Designing a minibinder against a bacterial glutaredoxin domain

The target was a bacterial glutaredoxin domain-containing protein, of which the sequence used here may be a single domain. Its binding site centred on a helix running from P41 to Q49, flanked by loops that carried V37, A38 and M39 on one side and G52 to V56 on the other.

Target sequence: MTQPKQYIIYSTPTCGYCRLLKDWLTEQGVAFENVDVAMDPKRGQEMIQKTGQMGVPVSLITLADNREEIILGFDQRRIAALLGLPR

Starting binder sequence: SSNHKSEEEILQMMRNFFKTFIEKNGKKIKEMGIADDTEKVVKEIEKEKSAKKAVKHFKRFVKAIRKKAPPNWVHFLGRIAKGFEREANQ

The predicted pose of the binder on its target:
């Protein structure tokens, strides 16, 4: 497993896939910051600015080499590949 | 006093939000048929001096697009409007 320098999840409290993603990352031992885009409208604007997306979850991952990766939805296979998590 | 946003800051945040919304979603806004709704709310908020009144314009916009935009758009925009309402009511 390659730990990211930063893992931000943009979410809302009522988002089921957001909960599934957070539960899975917790199981894998991956630290993340949860950002409730409804509680902080500036962080909601930030999400749109970076992705153009109007839905959650969105993962903003800063890798160990400082590359920034943005993953839309609960794309478990893509995240696992980026972080070297089990198949 | 130290963590509260001024009324003008809240208004500018709403204007910036809609600027970003349009810049990143312009094609989808046209395809869904909400371009006129979006132009209306932008003009209403641009000339508004009250953050609470601007929030009312935002909420009316969300209601106006409910049957035109996908449910995730309506949900997200509604939650953002409530976020600005919390800011305006501090």
């Amino acid at each position: 497993m390659t730990q990211p320098k930063q893992y931000i999840i943009y979410s809302t409290p009522t988002c089921g896939y957001c909960r599934l993603l957070k539960d899975w990352l917790t199981e894998q031992g991956v630290a993340f910051e949860n950002v409730d885009v409804a509680m902080d409208p500036k962080r909601g604007q930030e999400m749109i600015q970076k992705t153009g997306q109007m839905g959650v979850p969105v993962s903003l991952i800063t890798l160990a080499d400082n590359r920034e990766e943005i993953i839309l939805g609960f794309d478990q296979r893509r995240i696992a590949a980026l972080l070297g998590l089990p198949r | 006093s130290s963590n509260h946003k001024s009324e003008e800051e809240i208004l500018q945040m709403m204007r910036n939000f809609f600027k970003t919304f349009i810049e990143k979603n312009g094609k989808k806004i046209k395809e869904m048929g909400i371009a006129d709704d979006t132009e209306k709310v932008v003009k209403e908020i641009e000339k508004e001096k009250s953050a609470k009144k601007a929030v009312k314009h935002f909420k009316r916009f969300v209601k106006a697009i409910r049957k035109k935009a996908p449910p995730n758009w309506v949900h997200f925009l509604g939650r953002i409007a409530k976020g600005f309402e919390r800011e305006a009511n501090q």

The binder was 90 residues long and faced the site with its first and fourth helices. Each variant was compared with its parent, the best design up to that point. All structures and effects on binding were computed rather than measured, so they may be mistaken.

The first variant, F84L in the binder's fourth helix, was predicted to weaken binding greatly. F84 had rested against P41 of the target. Leucine still reached that proline, and the binder's M13 now touched it too. Aromatic rings stack well against proline, so the loss of a broad, flat face may have mattered even though the contact survived.

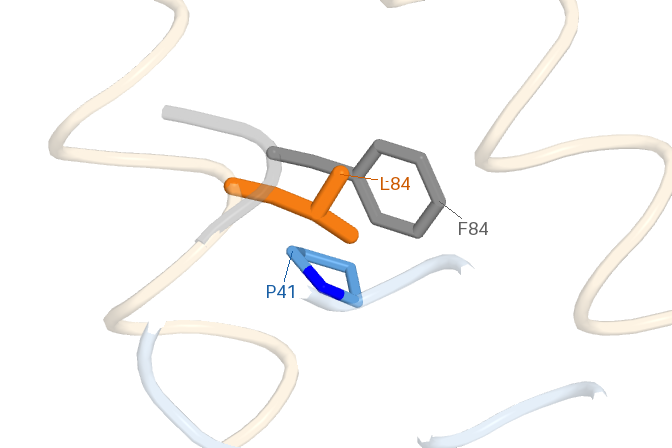
F84L beside target P41, with the old side chain in gray, the new one in orange and the target's residues in blue. In every panel, a dashed line is a polar contact in that particular model; a bond that most other predictions lack is treated as absent in the text.

With G83F, one position earlier, the modelled interaction became much weaker. The glycine had only grazed the target's A38 and P41, and with phenylalanine there the binder could not be placed reliably. A ring probably needed more room than this gap offered.

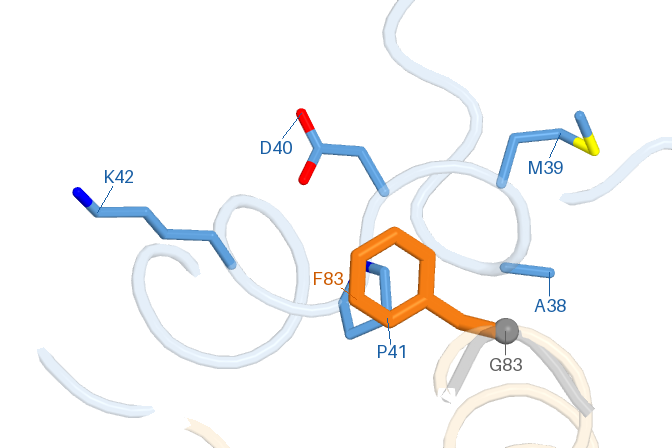
G83F laid onto the parent's pose, near target residues A38 to K42.

I80K, in the same helix, was predicted to impair binding severely. I80 had made a nonpolar contact with target P41, whereas the lysine variant had no dependable binding arrangement. The likely cost was placing a charge where it would lose water without finding a good partner.

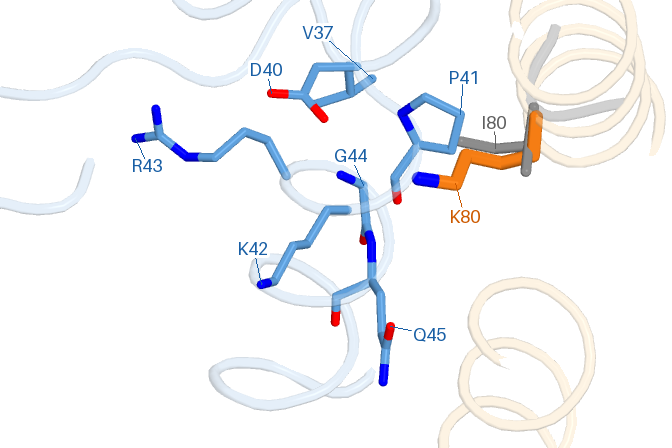
I80K superimposed on the parent's pose, with target V37, P41 and G44 among the residues drawn.

F84V also made the modelled interaction far weaker. Valine, like the phenylalanine it replaced, touched target P41. Both smaller aliphatic residues had now kept the contact and fared badly, which suggested that the size or shape of the ring was important.

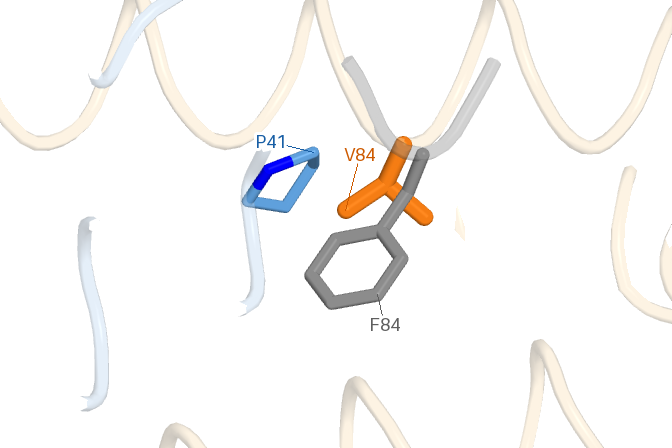
F84V next to P41 of the target.

In the first helix, K24L was predicted to weaken binding sharply. K24 had lain along the target's I48, Q49 and G52 and formed a hydrogen bond to the backbone of Q49. The leucine variant gave no trustworthy model of the complex. Lysine offers a long carbon stem with a hydrogen-bond donor at its tip, a combination that plausibly suited the end of the target helix and that leucine could not supply.

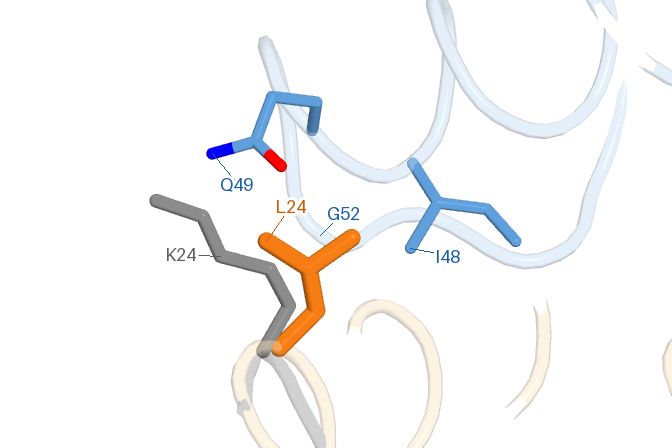
K24L laid onto the parent's pose, facing target I48, Q49 and G52.

F17Y, also in the first helix, was predicted to improve binding. Phenylalanine had contacted target Q45 and I48, while tyrosine sat against G44 and I48. Around it, the binder's M13 gained contact with P41 and K42, and its F21 with I48. In exchange, the backbone of binder N16 lost its hydrogen bond to Q45, T20 no longer nestled against Q45, and K24 left I48. No hydrogen bond was seen for the added hydroxyl, so the benefit may have come from a resettling of the helix on the target. This variant became the parent.

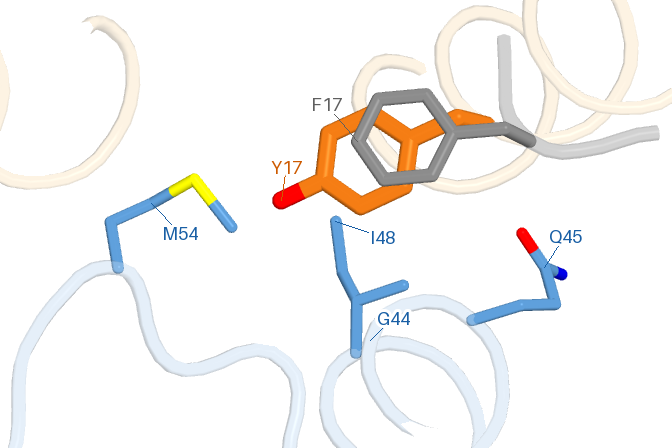
F17Y with target G44, Q45, I48 and M54.

One turn along that helix, F21M made the modelled interaction much weaker. F21 had bridged the target's I48 and M54, but methionine reached only M54. In this parent, the flexible chain apparently covered less of the nonpolar patch than the ring had.

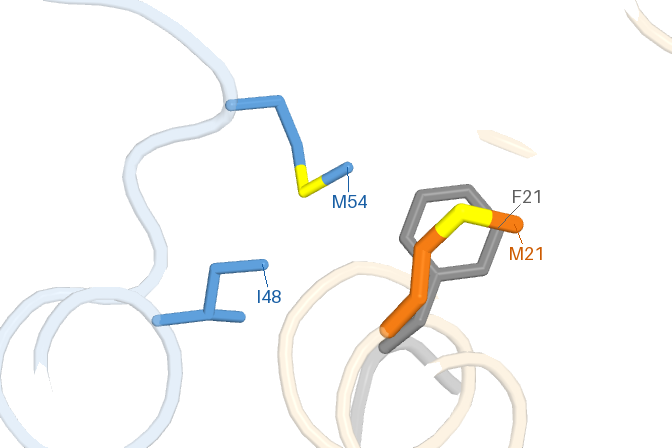
F21M near target I48 and M54.

G83Y was predicted to impair binding heavily. Glycine's faint contact with target A38 and P41 gave way to a complex that could not be modelled with confidence. The result echoed G83F and again pointed to crowding, although small replacements were not tested.

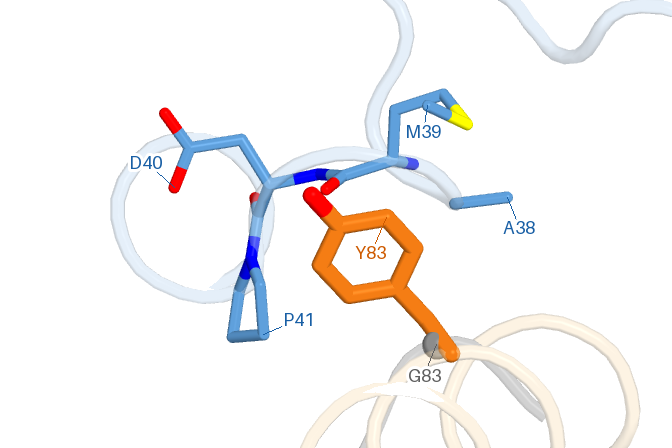
G83Y superimposed on the parent's pose, beside target residues A38 to P41.

A large loss of binding strength was predicted for F76P in the fourth helix. In the parent, F76 was surrounded by the target's V37, M47, M54, G55 and V56, and the proline variant found no convincing position on the target. Proline both removes the large ring and disrupts a helix's backbone hydrogen bonding. Either could have been responsible.

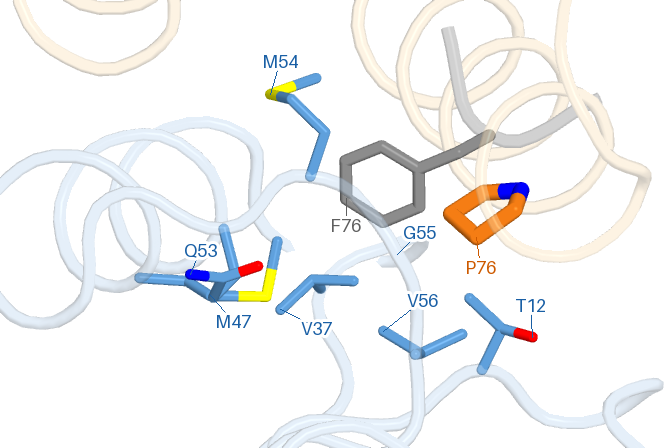
F76P among target residues including V37, M47, M54, G55 and V56.

K82E, a charge reversal in the same helix, was predicted to strengthen binding. Neither the lysine nor the glutamate made a lasting contact with the target, so direct contacts did not explain the gain. An effect on the lysine-rich binder's own helices or on its overall charge was possible but unproven. The new parent carried both F17Y and K82E.

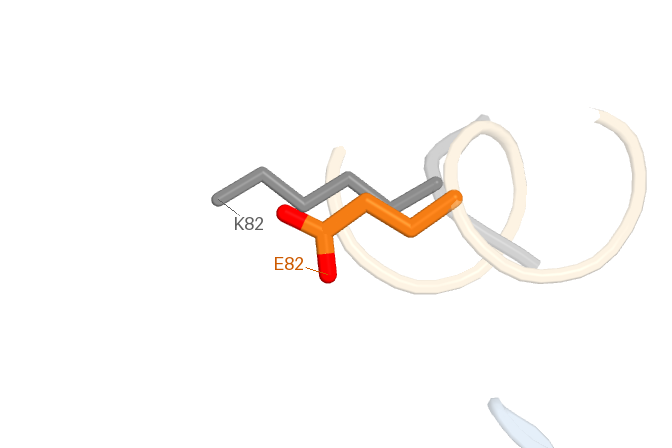
K82E, with no target residue close enough to be drawn.

Reverting position 17 with Y17F made the modelled interaction weaker. In this parent, Y17 touched target I48 and its backbone formed a hydrogen bond to Q45. Phenylalanine touched both residues but lacked that bond. The binder regained the contacts of T20 with Q45, K24 with I48 and F76 with G44, while losing those of K5 with K42 and M13 with P41, along with T20's hydrogen bond to Q49. Tyrosine was thus favored both with and without K82E, perhaps for the way it seated the first helix.

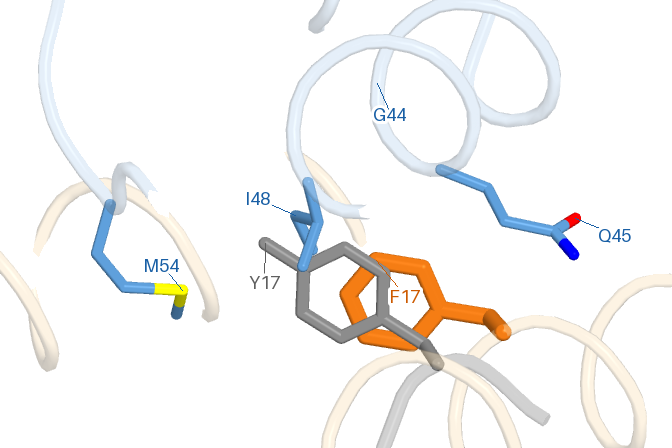
Y17F with target G44, Q45, I48 and M54.

F21M, repeated on the parent containing E82, left predicted binding about unchanged. This time methionine kept the phenylalanine's contacts with both I48 and M54 of the target. The binder's Y17 also reached M54, while its K5 lost touch with K42. Taken together, the two F21M variants suggested that covering both nonpolar residues mattered more than having a ring. Why methionine managed it only here was unclear, and the edit was not kept.

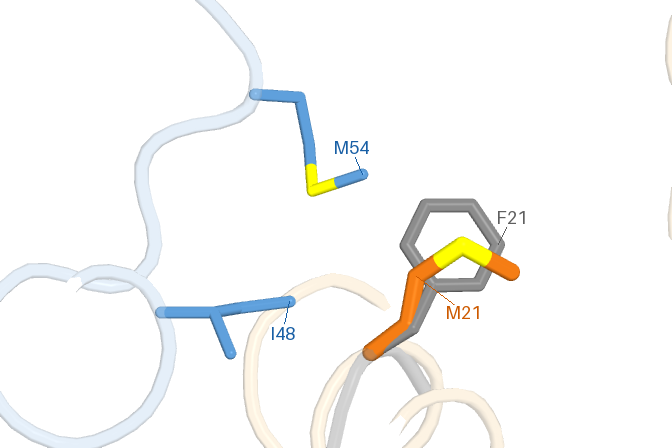
F21M in the E82 background, near target I48 and M54.

M13E, in the first helix, was predicted to weaken binding by a wide margin. Methionine had leaned against target P41 and K42, and with glutamate the binder's placement became uncertain. A negative charge near a lysine might look attractive, but this position seemed to need a nonpolar surface against the proline ring and the lysine's carbon stem.

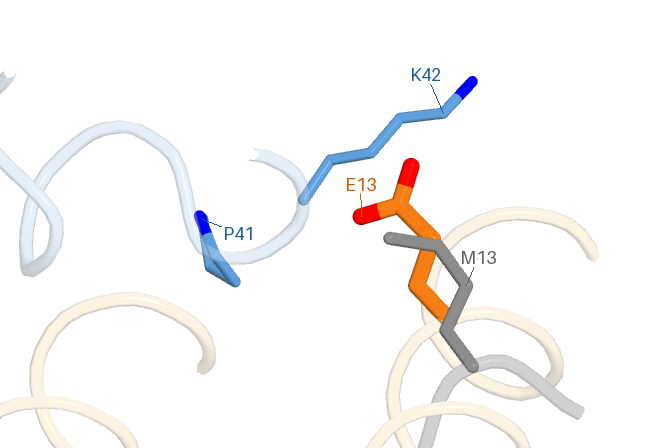
M13E beside target P41 and K42.

The modelled interaction was essentially the same after E9D. Neither residue at this first-helix position held a steady contact with the target, and shortening the side chain preserved its charge. The parent was retained.

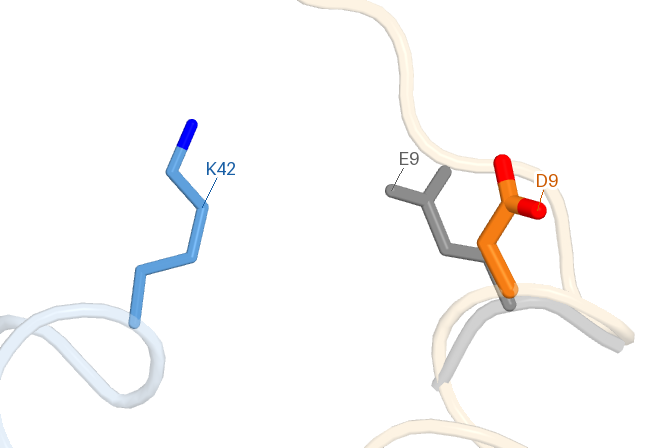
E9D with target K42.

Y17N was predicted to impair binding drastically. The parent's contact with target I48 and backbone hydrogen bond to Q45 were replaced by an unreliable model of the complex. Asparagine is polar, like tyrosine's tip, but is much smaller and less suited to a helix. Since phenylalanine had cost far less, the ring appeared to be the main requirement and the hydroxyl a refinement.

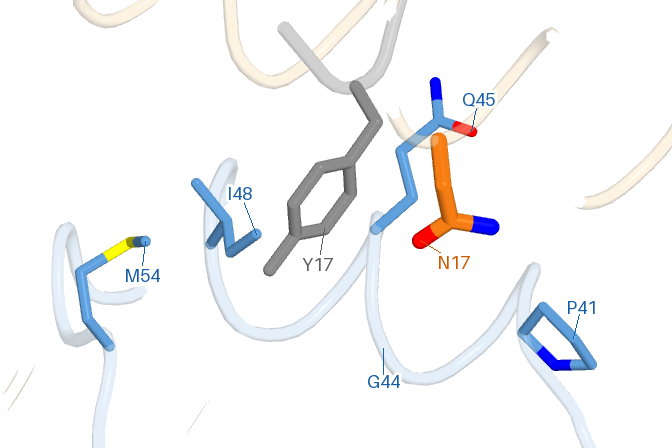
Y17N with target P41, G44, Q45, I48 and M54.

With T20V in the first helix, the modelled interaction became far weaker. T20 had formed hydrogen bonds to target Q45 and Q49 while touching I48 and Q49. Valine kept the nonpolar contacts but lost the hydrogen bonds, and the binder's K5 came away from K42. Because valine has nearly threonine's shape, with a methyl in place of the hydroxyl, the missing polar group was the most likely cause.

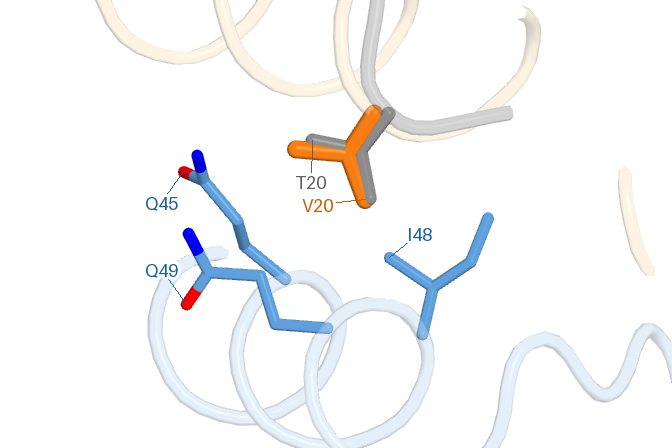
T20V facing target Q45, I48 and Q49.

L77F, in the fourth helix, was predicted to weaken binding markedly. Leucine and phenylalanine both touched target M54, and the only contact lost was between binder K5 and target K42. These contacts hardly explained so large a change, though the bulkier ring may have fitted poorly among its neighbours.

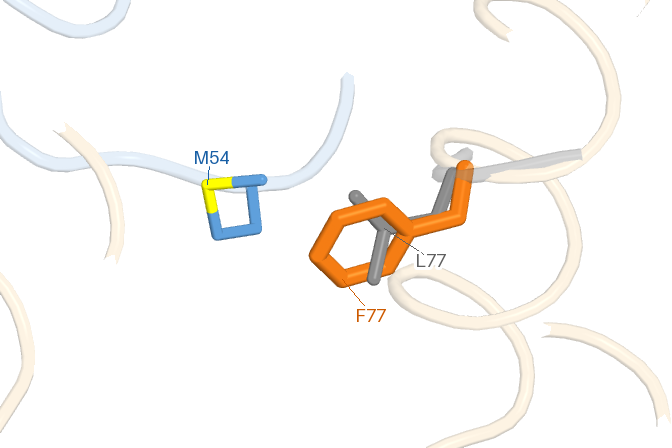
L77F next to target M54.

The best design overall carried F17Y and K82E. It was predicted to bind more strongly than the starting design, and its interface was modelled with confidence.

Final binder sequence: SSNHKSEEEILQMMRNYFKTFIEKNGKKIKEMGIADDTEKVVKEIEKEKSAKKAVKHFKRFVKAIRKKAPPNWVHFLGRIAEGFEREANQ

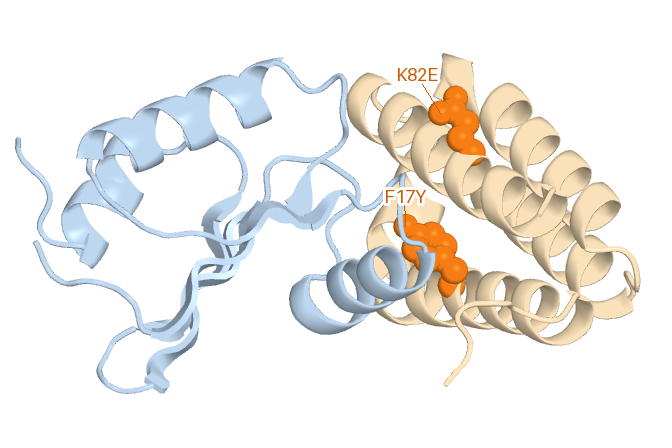
The whole final complex, with the target in pale blue, the binder in pale orange and the side chains that differ from the start as orange spheres.

On this target, the predictions favored nonpolar cover for the surface around V37, M47, I48 and M54. The binder supplied it with F76, an aromatic residue at 17 that was best as tyrosine, phenylalanine at 21 where methionine was less dependable, and leucine at 77. W73 also touched M54 but was never varied. Near target P41 and V37, the preferred binder residues were M13, I80 and the ring of F84, with glycine leaving room at 83. Along the polar edge formed by target Q45 and Q49, the predictions favored hydrogen bonding from the hydroxyl of T20 and the long side chain of K24. Away from direct contact, glutamate did better than lysine at 82.

The changes to avoid, according to the same predictions, were charges at binder positions 13 and 80, aromatic rings at 77 and 83, smaller side chains in place of the rings at 17 and 84, proline at 76, and purely nonpolar replacements at 20 and 24.